Editing a minibinder against YqeC

The target is the bacterial selenium-dependent hydroxylase accessory protein YqeC.

Target sequence: MTMTTALNTQIPVRSCATIPEPLRRLCDTHPGGHAMVISIVGAGGKTSCLFWLAQAFSQLGKKVMITTTTHMFLPREGFPVILACHPVRLPDAVTNRGSFACYTGWNPLNNKVRGFSSADINALAEQNAVDVILAEADGARGFGIKAPAEHEPCIPDYSDCVIAVTDGRLLGAPVGPDNVHRWSHFSAVTGLNSGDTLDLGAISRLIRHPQGMWKSAPPDALRIWLINRFSQNENFSPDILADWLRGTPLNAVWFGAVREDPAITHILQRQ

Starting minibinder, 72 residues: MSTVRVFDPDDDGEPERFVVDAEELGPALAGREVILLYTAADIERARRRLRRRADAGWITAASLALRLRARR

Modelled complex:
Amino acid sequence: MTMTTALNTQIPVRSCATIPEPLRRLCDTHPGGHAMVISIVGAGGKTSCLFWLAQAFSQLGKKVMITTTTHMFLPREGFPVILACHPVRLPDAVTNRGSFACYTGWNPLNNKVRGFSSADINALAEQNAVDVILAEADGARGFGIKAPAEHEPCIPDYSDCVIAVTDGRLLGAPVGPDNVHRWSHFSAVTGLNSGDTLDLGAISRLIRHPQGMWKSAPPDALRIWLINRFSQNENFSPDILADWLRGTPLNAVWFGAVREDPAITHILQRQ
Amino acid sequence: MSTVRVFDPDDDGEPERFVVDAEELGPALAGREVILLYTAADIERARRRLRRRADAGWITAASLALRLRARR
């Protein structure tokens, strides 16, 4: 727990002031000319992760667009809502408000919004009218972990960072069709049968498999695994995962609970 | 009551403003500030889709703008 460059346990992470590494460095070194795109995939708190980051970037003075490549429920509270039929030019009167959510439609019968295609999000990034676009790029139906189906996820090519979210309470627990989204795809990728324990070996297979956690992520994008709702877990502790990380294609692991303050309590990054 | 504002995406002038009952926006948008962005082509597309009943329950910026203006 005293690895000073890979773990930042000595400094409280202020939820309103700090973007965790390596994402902060990516933001600071982004060349400009188009908005930075961050795609959020997986399960176990994607929407909460998205709003946490939107608030964090907003508090740094960044203009943030929140959107999706799929359908999602819109929380009742939060940012102003822009309905745009396609990647229409965003006027200064809209973007000067700071952060906002932007969608192509809504359905009043079921309280859902419809986002943009991956290509349309690239077009919005090209406008360079906002600093950051946060896109929820995968559906999870309330489950804590998943593997993607054939047509999932829908990650924009312009994504500079992909954050894959997992509910940490599932790590080391038995898994099956009752607690995993897309069980047949998950079983095929991990080799697990219903009732088997989701151990570190199974997670490693999910991370490495071409149809697994990083399916369709742009090859140059940062890959951050967020273990959300993290609690004490001997087999998935930061100490255990520090050595394990070197054998993975991940750039970092974030441990925390994005609804808490601080949101992120431990960071492992590959150096 | 909720406020709906309409901006022409190619014009930074004063937005058109509507005040609507929360029930008209549905639970997702009720009580929220809502801004509509669309082009003239989007309006024509929305008119055609409404005649054909092709919206499948999804309401867009252009279709909402048409509904709000038709009340007048």

Every structure here is a prediction, and every effect on binding is computed from those structures rather than measured.

Would E33→K, in the binder's third strand, be a gain or a loss for binding to YqeC? Neither one, by prediction, so the starting design stays the best design so far. The binder's E33 pairs its backbone with target V81 and forms a salt bridge with target R97. Lysine keeps the backbone pairing, gives up the salt bridge and rests against target P80. Since even a charge reversal is tolerated, the salt bridge seems dispensable, though the new contact may make up for some of its loss.

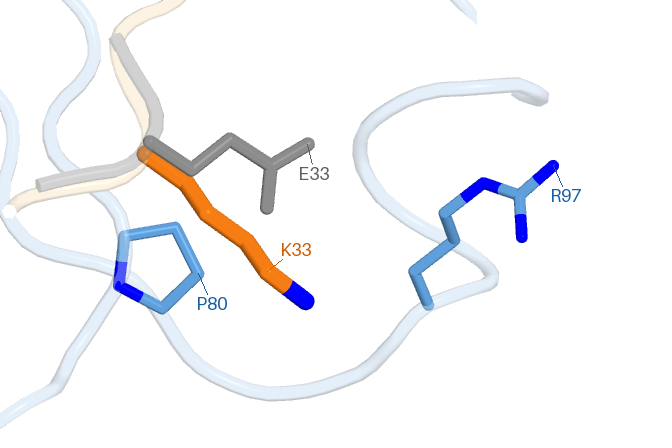
The binder edit E33→K, with the old side chain in gray, the new one in orange, and target P80 and R97 in blue. Throughout, dashed lines are the polar contacts of just the one model drawn; a bond that most other predictions lack is treated as absent in the text.

Is the I59→Y candidate a poorer binder than the best design so far? No, it is predicted to be an equivalent one, and the edit is not kept. In a binder loop, I59 makes a backbone hydrogen bond with target W106 and lies against both W106 and P108. Tyrosine retains the hydrogen bond and the P108 contact but no longer packs against W106. Elsewhere, binder A28 reaches target L74 and binder L37 reaches target V94, while binder F7 leaves target P91. These small exchanges may roughly cancel.

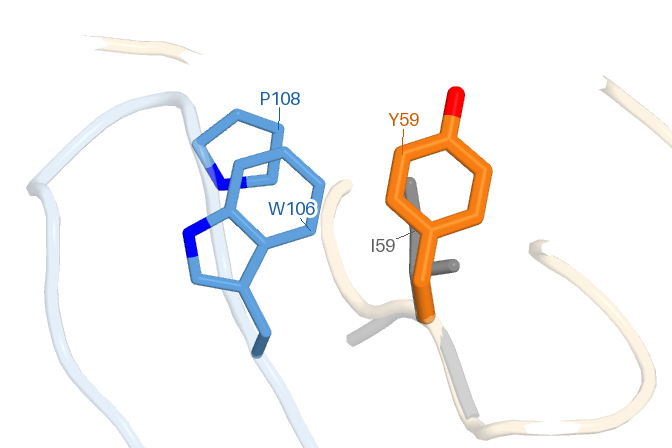
The binder edit I59→Y beside target W106 and P108.

True or false: D12→N strengthens binding to the target? False; predicted binding is essentially unchanged, and aspartate stays. The binder's D12 sits in a loop and forms a salt bridge with target R89. Asparagine is similar in size but uncharged, and it finds no lasting contact with the target. The bridge appears to add little, as is common for charge pairs that compete with water.

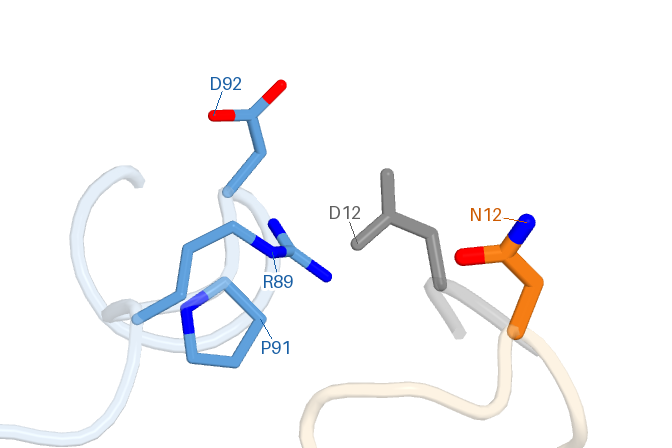
The binder edit D12→N with target R89, P91 and D92.

True or false: with A61→V, the binder no longer binds as well as the best design so far? True, it is predicted to bind far less well, and the edit is dropped. In the binder's second helix, A61 sets its methyl group against target L83. Valine touches target A84, C85 and T104 as well, but binder F7 loses target P91 and binder I35 loses target V94. A likely reading is that the branched side chain is too bulky for this spot and shifts the binder, so added local contact comes at the cost of the overall fit.

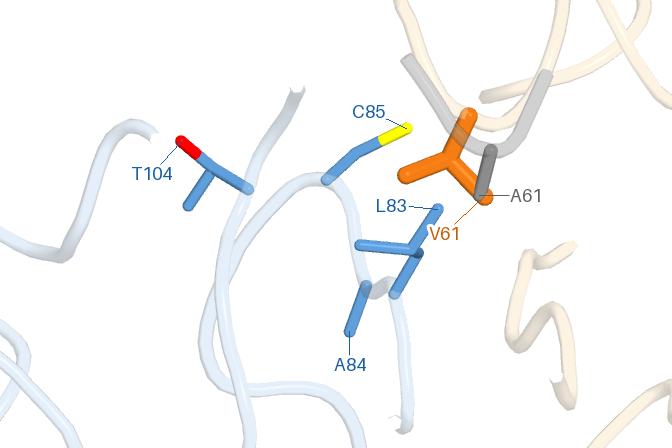
The binder edit A61→V among target L83, A84, C85 and T104.

What does L29→M do to affinity for the target? It raises the predicted affinity, and this candidate becomes the best design so far. From a binder loop, L29 contacts target V81 and W106. Methionine keeps those contacts and extends to target L74. Neighbouring binder A28 also settles against W106, while binder F7 loses target P91. The longer, unbranched and flexible side chain probably fits this hydrophobic patch more fully than leucine does. M29 is carried forward.

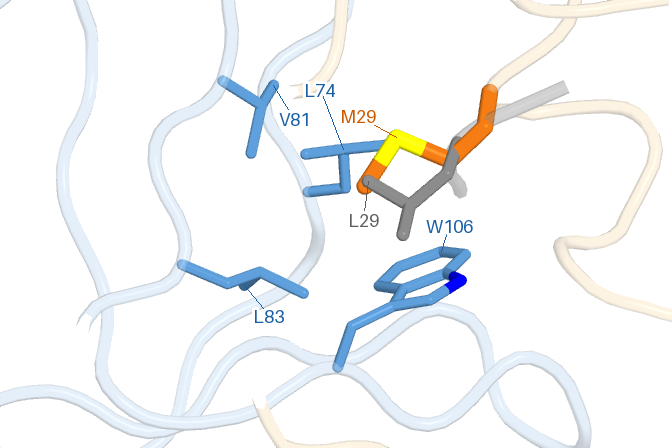
The binder edit L29→M with target L74, V81, L83 and W106.

Would R32→A be a gain or a loss for binding? A large loss, in the prediction, so arginine stays. In the best design so far, the binder's loop residue R32 lies along target L74 and hydrogen bonds to the backbone of target P75 and E77. Alanine holds no steady contact there. The binder also loses the hydrogen bond from L25 to target W106, the contact of A28 with W106, and that of I35 with target R97. Arginine appears to fasten this target loop, offering a long nonpolar stem to the leucine and hydrogen bond donors to the backbone carbonyls.

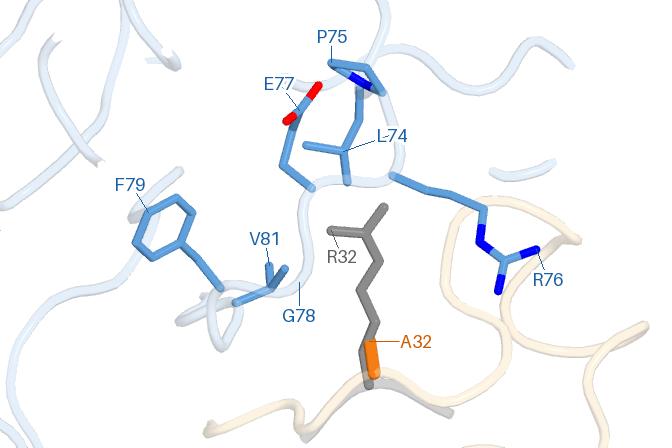
The binder edit R32→A beside target L74 through F79 and V81.

Is the L25→F candidate a poorer binder than the best design so far? Yes, it is modelled as a poorer binder and is set aside. In its binder loop, L25 makes a hydrogen bond from its backbone to target W106. Phenylalanine rests against W106, but that bond disappears. Binder A28 also leaves W106, and binder R32 leaves target L74 while gaining a hydrogen bond to the backbone of target F79. The larger ring may push the loop out of place, costing more than an aromatic contact returns.

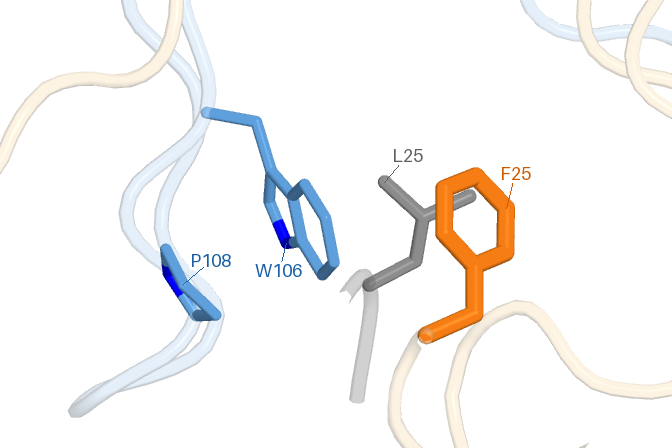
The binder edit L25→F next to target W106 and P108.

True or false: D12→E makes binding stronger? False; computed binding is about the same, and the edit is not kept. Glutamate preserves the negative charge at this binder loop position on a longer side chain, yet the salt bridge with target R89 is lost and no steady contact replaces it. Together with the asparagine result, this suggests that the interface depends little on that bridge.

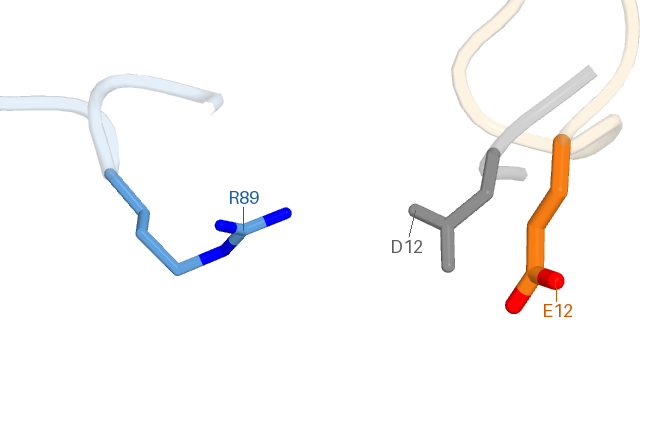
The binder edit D12→E with target R89.

True or false: with I59→K, the binder falls short of the best design so far? True, it is expected to bind less well, so isoleucine stays. Lysine preserves the binder loop's backbone hydrogen bond with target W106 but loses the packing against both W106 and P108. Elsewhere, binder A28 gains target N111 and binder F7 loses target V94. Tyrosine, which was tolerated here, still touched P108. The comparison suggests that this position needs some nonpolar contact, which a flexible, charged side chain supplies poorly.

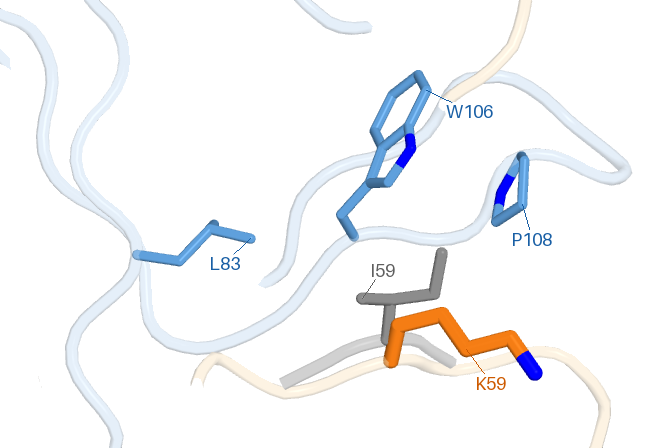
The binder edit I59→K with target L83, W106 and P108.

What does R32→Y do to affinity? It lowers the predicted affinity sharply, and the edit is dropped. Where the binder's arginine lies against target L74 and bonds to the backbone of P75 and E77, tyrosine only grazes target R76, E77 and F79. Binder A28 loses its contact with target W106 too. Since a small side chain and a large aromatic one both fare badly in this loop, arginine's value probably lies in its flexible reach and hydrogen bonding, which bulk alone cannot replace.

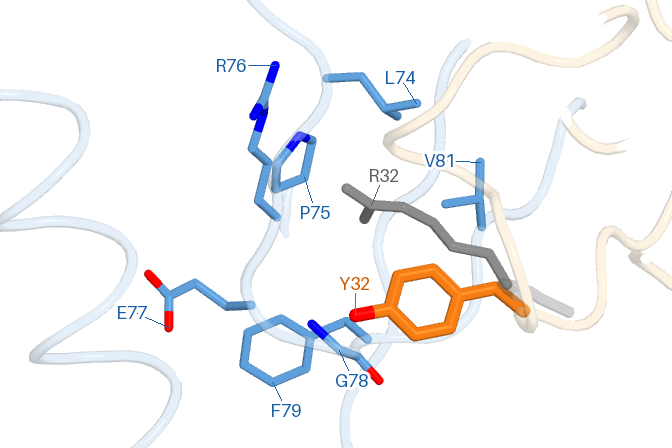
The binder edit R32→Y beside target L74 through F79 and V81.

Would A61→L be a gain or a loss for binding to YqeC? A large predicted loss, so alanine stays. Leucine reaches from the binder's second helix to target A84 and C85, beyond the L83 that alanine already touches. Meanwhile, binder L37 loses its backbone hydrogen bond with target C85, and binder A28 comes away from target W106. Valine and leucine branch at different points but are both costly, which points to size as the problem: there seems to be room for little more than a methyl group.

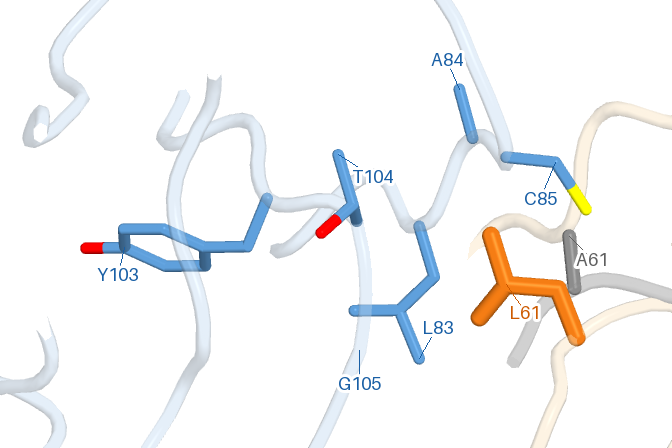
The binder edit A61→L among target L83 through C85 and Y103 through G105.

Is the D42→I candidate a poorer binder than the best design so far? Yes, a poorer one by prediction, and it is not kept. In the binder's first helix, D42 touches target C85 and hydrogen bonds to target H86. Isoleucine still touches C85, but its side chain cannot form a hydrogen bond. Binder F7 also loses target V94, and binder L37 loses its backbone bond with C85. The missing polar partner for the histidine is a plausible cause, though the other losses may contribute.

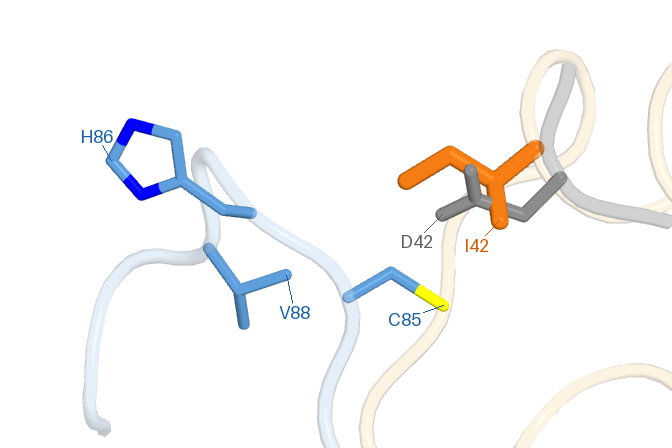
The binder edit D42→I with target C85, H86 and V88.

True or false: S2→V strengthens binding to the target? True, predicted binding improves, and this candidate, carrying V2 along with M29, becomes the best design so far. Position 2 is in the binder's first strand, where neither serine nor valine keeps contact with the target. Elsewhere, binder F7 regains target P91, while binder L37 loses its backbone bond with target C85. The contacts do not clearly explain the gain. Valine favors strand structure and may steady the binder's own sheet, but that is conjecture.

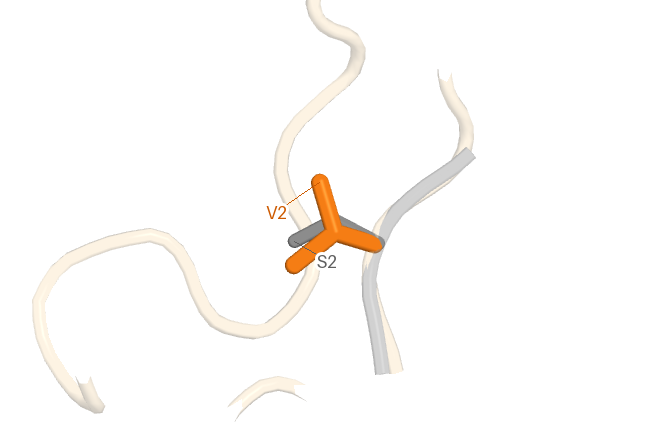
The binder edit S2→V, with no target residue near enough to be drawn.

True or false: with R45→E, the binder no longer binds as well as the best design so far? False; it is predicted to bind about as well, and the edit is not carried forward. In the binder's first helix, R45 only brushes target H86, and glutamate makes no lasting contact. The position is probably too peripheral for its charge to matter much.

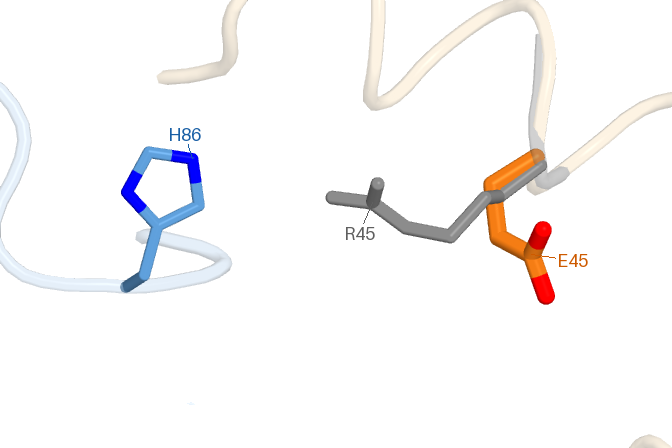
The binder edit R45→E with target H86.

What does R53→G do to affinity for the target? It leaves the computed affinity about where it was, so arginine stays. Neither residue at this binder loop position has a steady contact with the target. Removing the long side chain and freeing the backbone apparently has little effect on the interface.

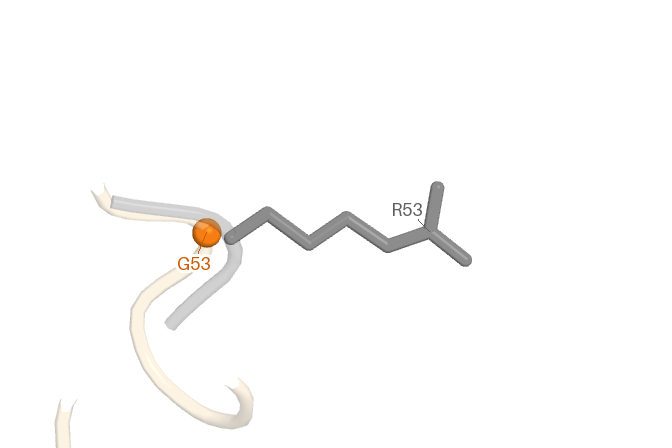
The binder edit R53→G, with no target residue close enough to show.

The best design overall carries S2→V/L29→M. It is predicted to bind far better than the starting design, and its interface is modelled with confidence.

Final sequence: MVTVRVFDPDDDGEPERFVVDAEELGPAMAGREVILLYTAADIERARRRLRRRADAGWITAASLALRLRARR

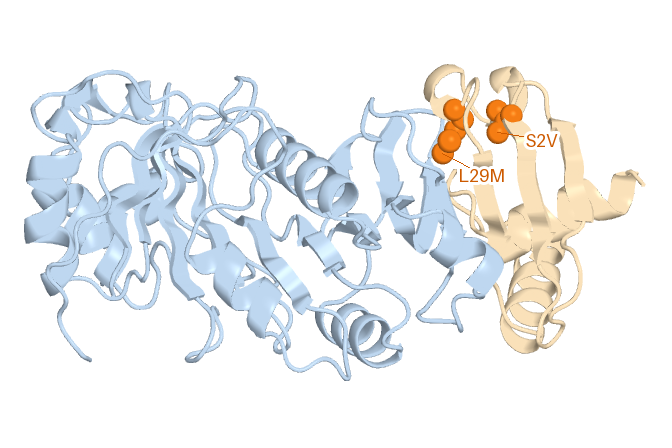
The whole final complex, with the target in pale blue, the binder in pale orange, and the side chains changed by S2→V/L29→M as orange spheres.

What does YqeC want from a binder? The predictions favor a strand that pairs its backbone with target V81 and L83, as binder E33, I35 and L37 do. Around it, hydrophobic binder residues F7, I35, L36 and L37 cover target I82, L83, V88, P91 and V94, while binder W58 lies among target H71, G105 to N107 and K112 to R114. Those hydrophobic positions are untested by edits, so their importance is inferred from contacts alone.

Among the binder's tested positions, the predictions favor flexible, hydrophobic methionine at 29 for target L74, V81 and W106, and arginine at 32 for the backbone of target P75 and E77. They also favor small alanine at 61 against target L83, a hydrogen bonding aspartate at 42 for target H86, and a side chain at 59 that packs against target P108, such as isoleucine or tyrosine. Valine at 2 helps, apparently indirectly.

The edits to avoid, by prediction, are above all a larger side chain at binder position 61 and the replacement of R32, followed by phenylalanine at 25, isoleucine at 42 and lysine at 59. The binder's salt bridges from D12 and E33, and its arginines at 45 and 53, can each be given up with little predicted effect.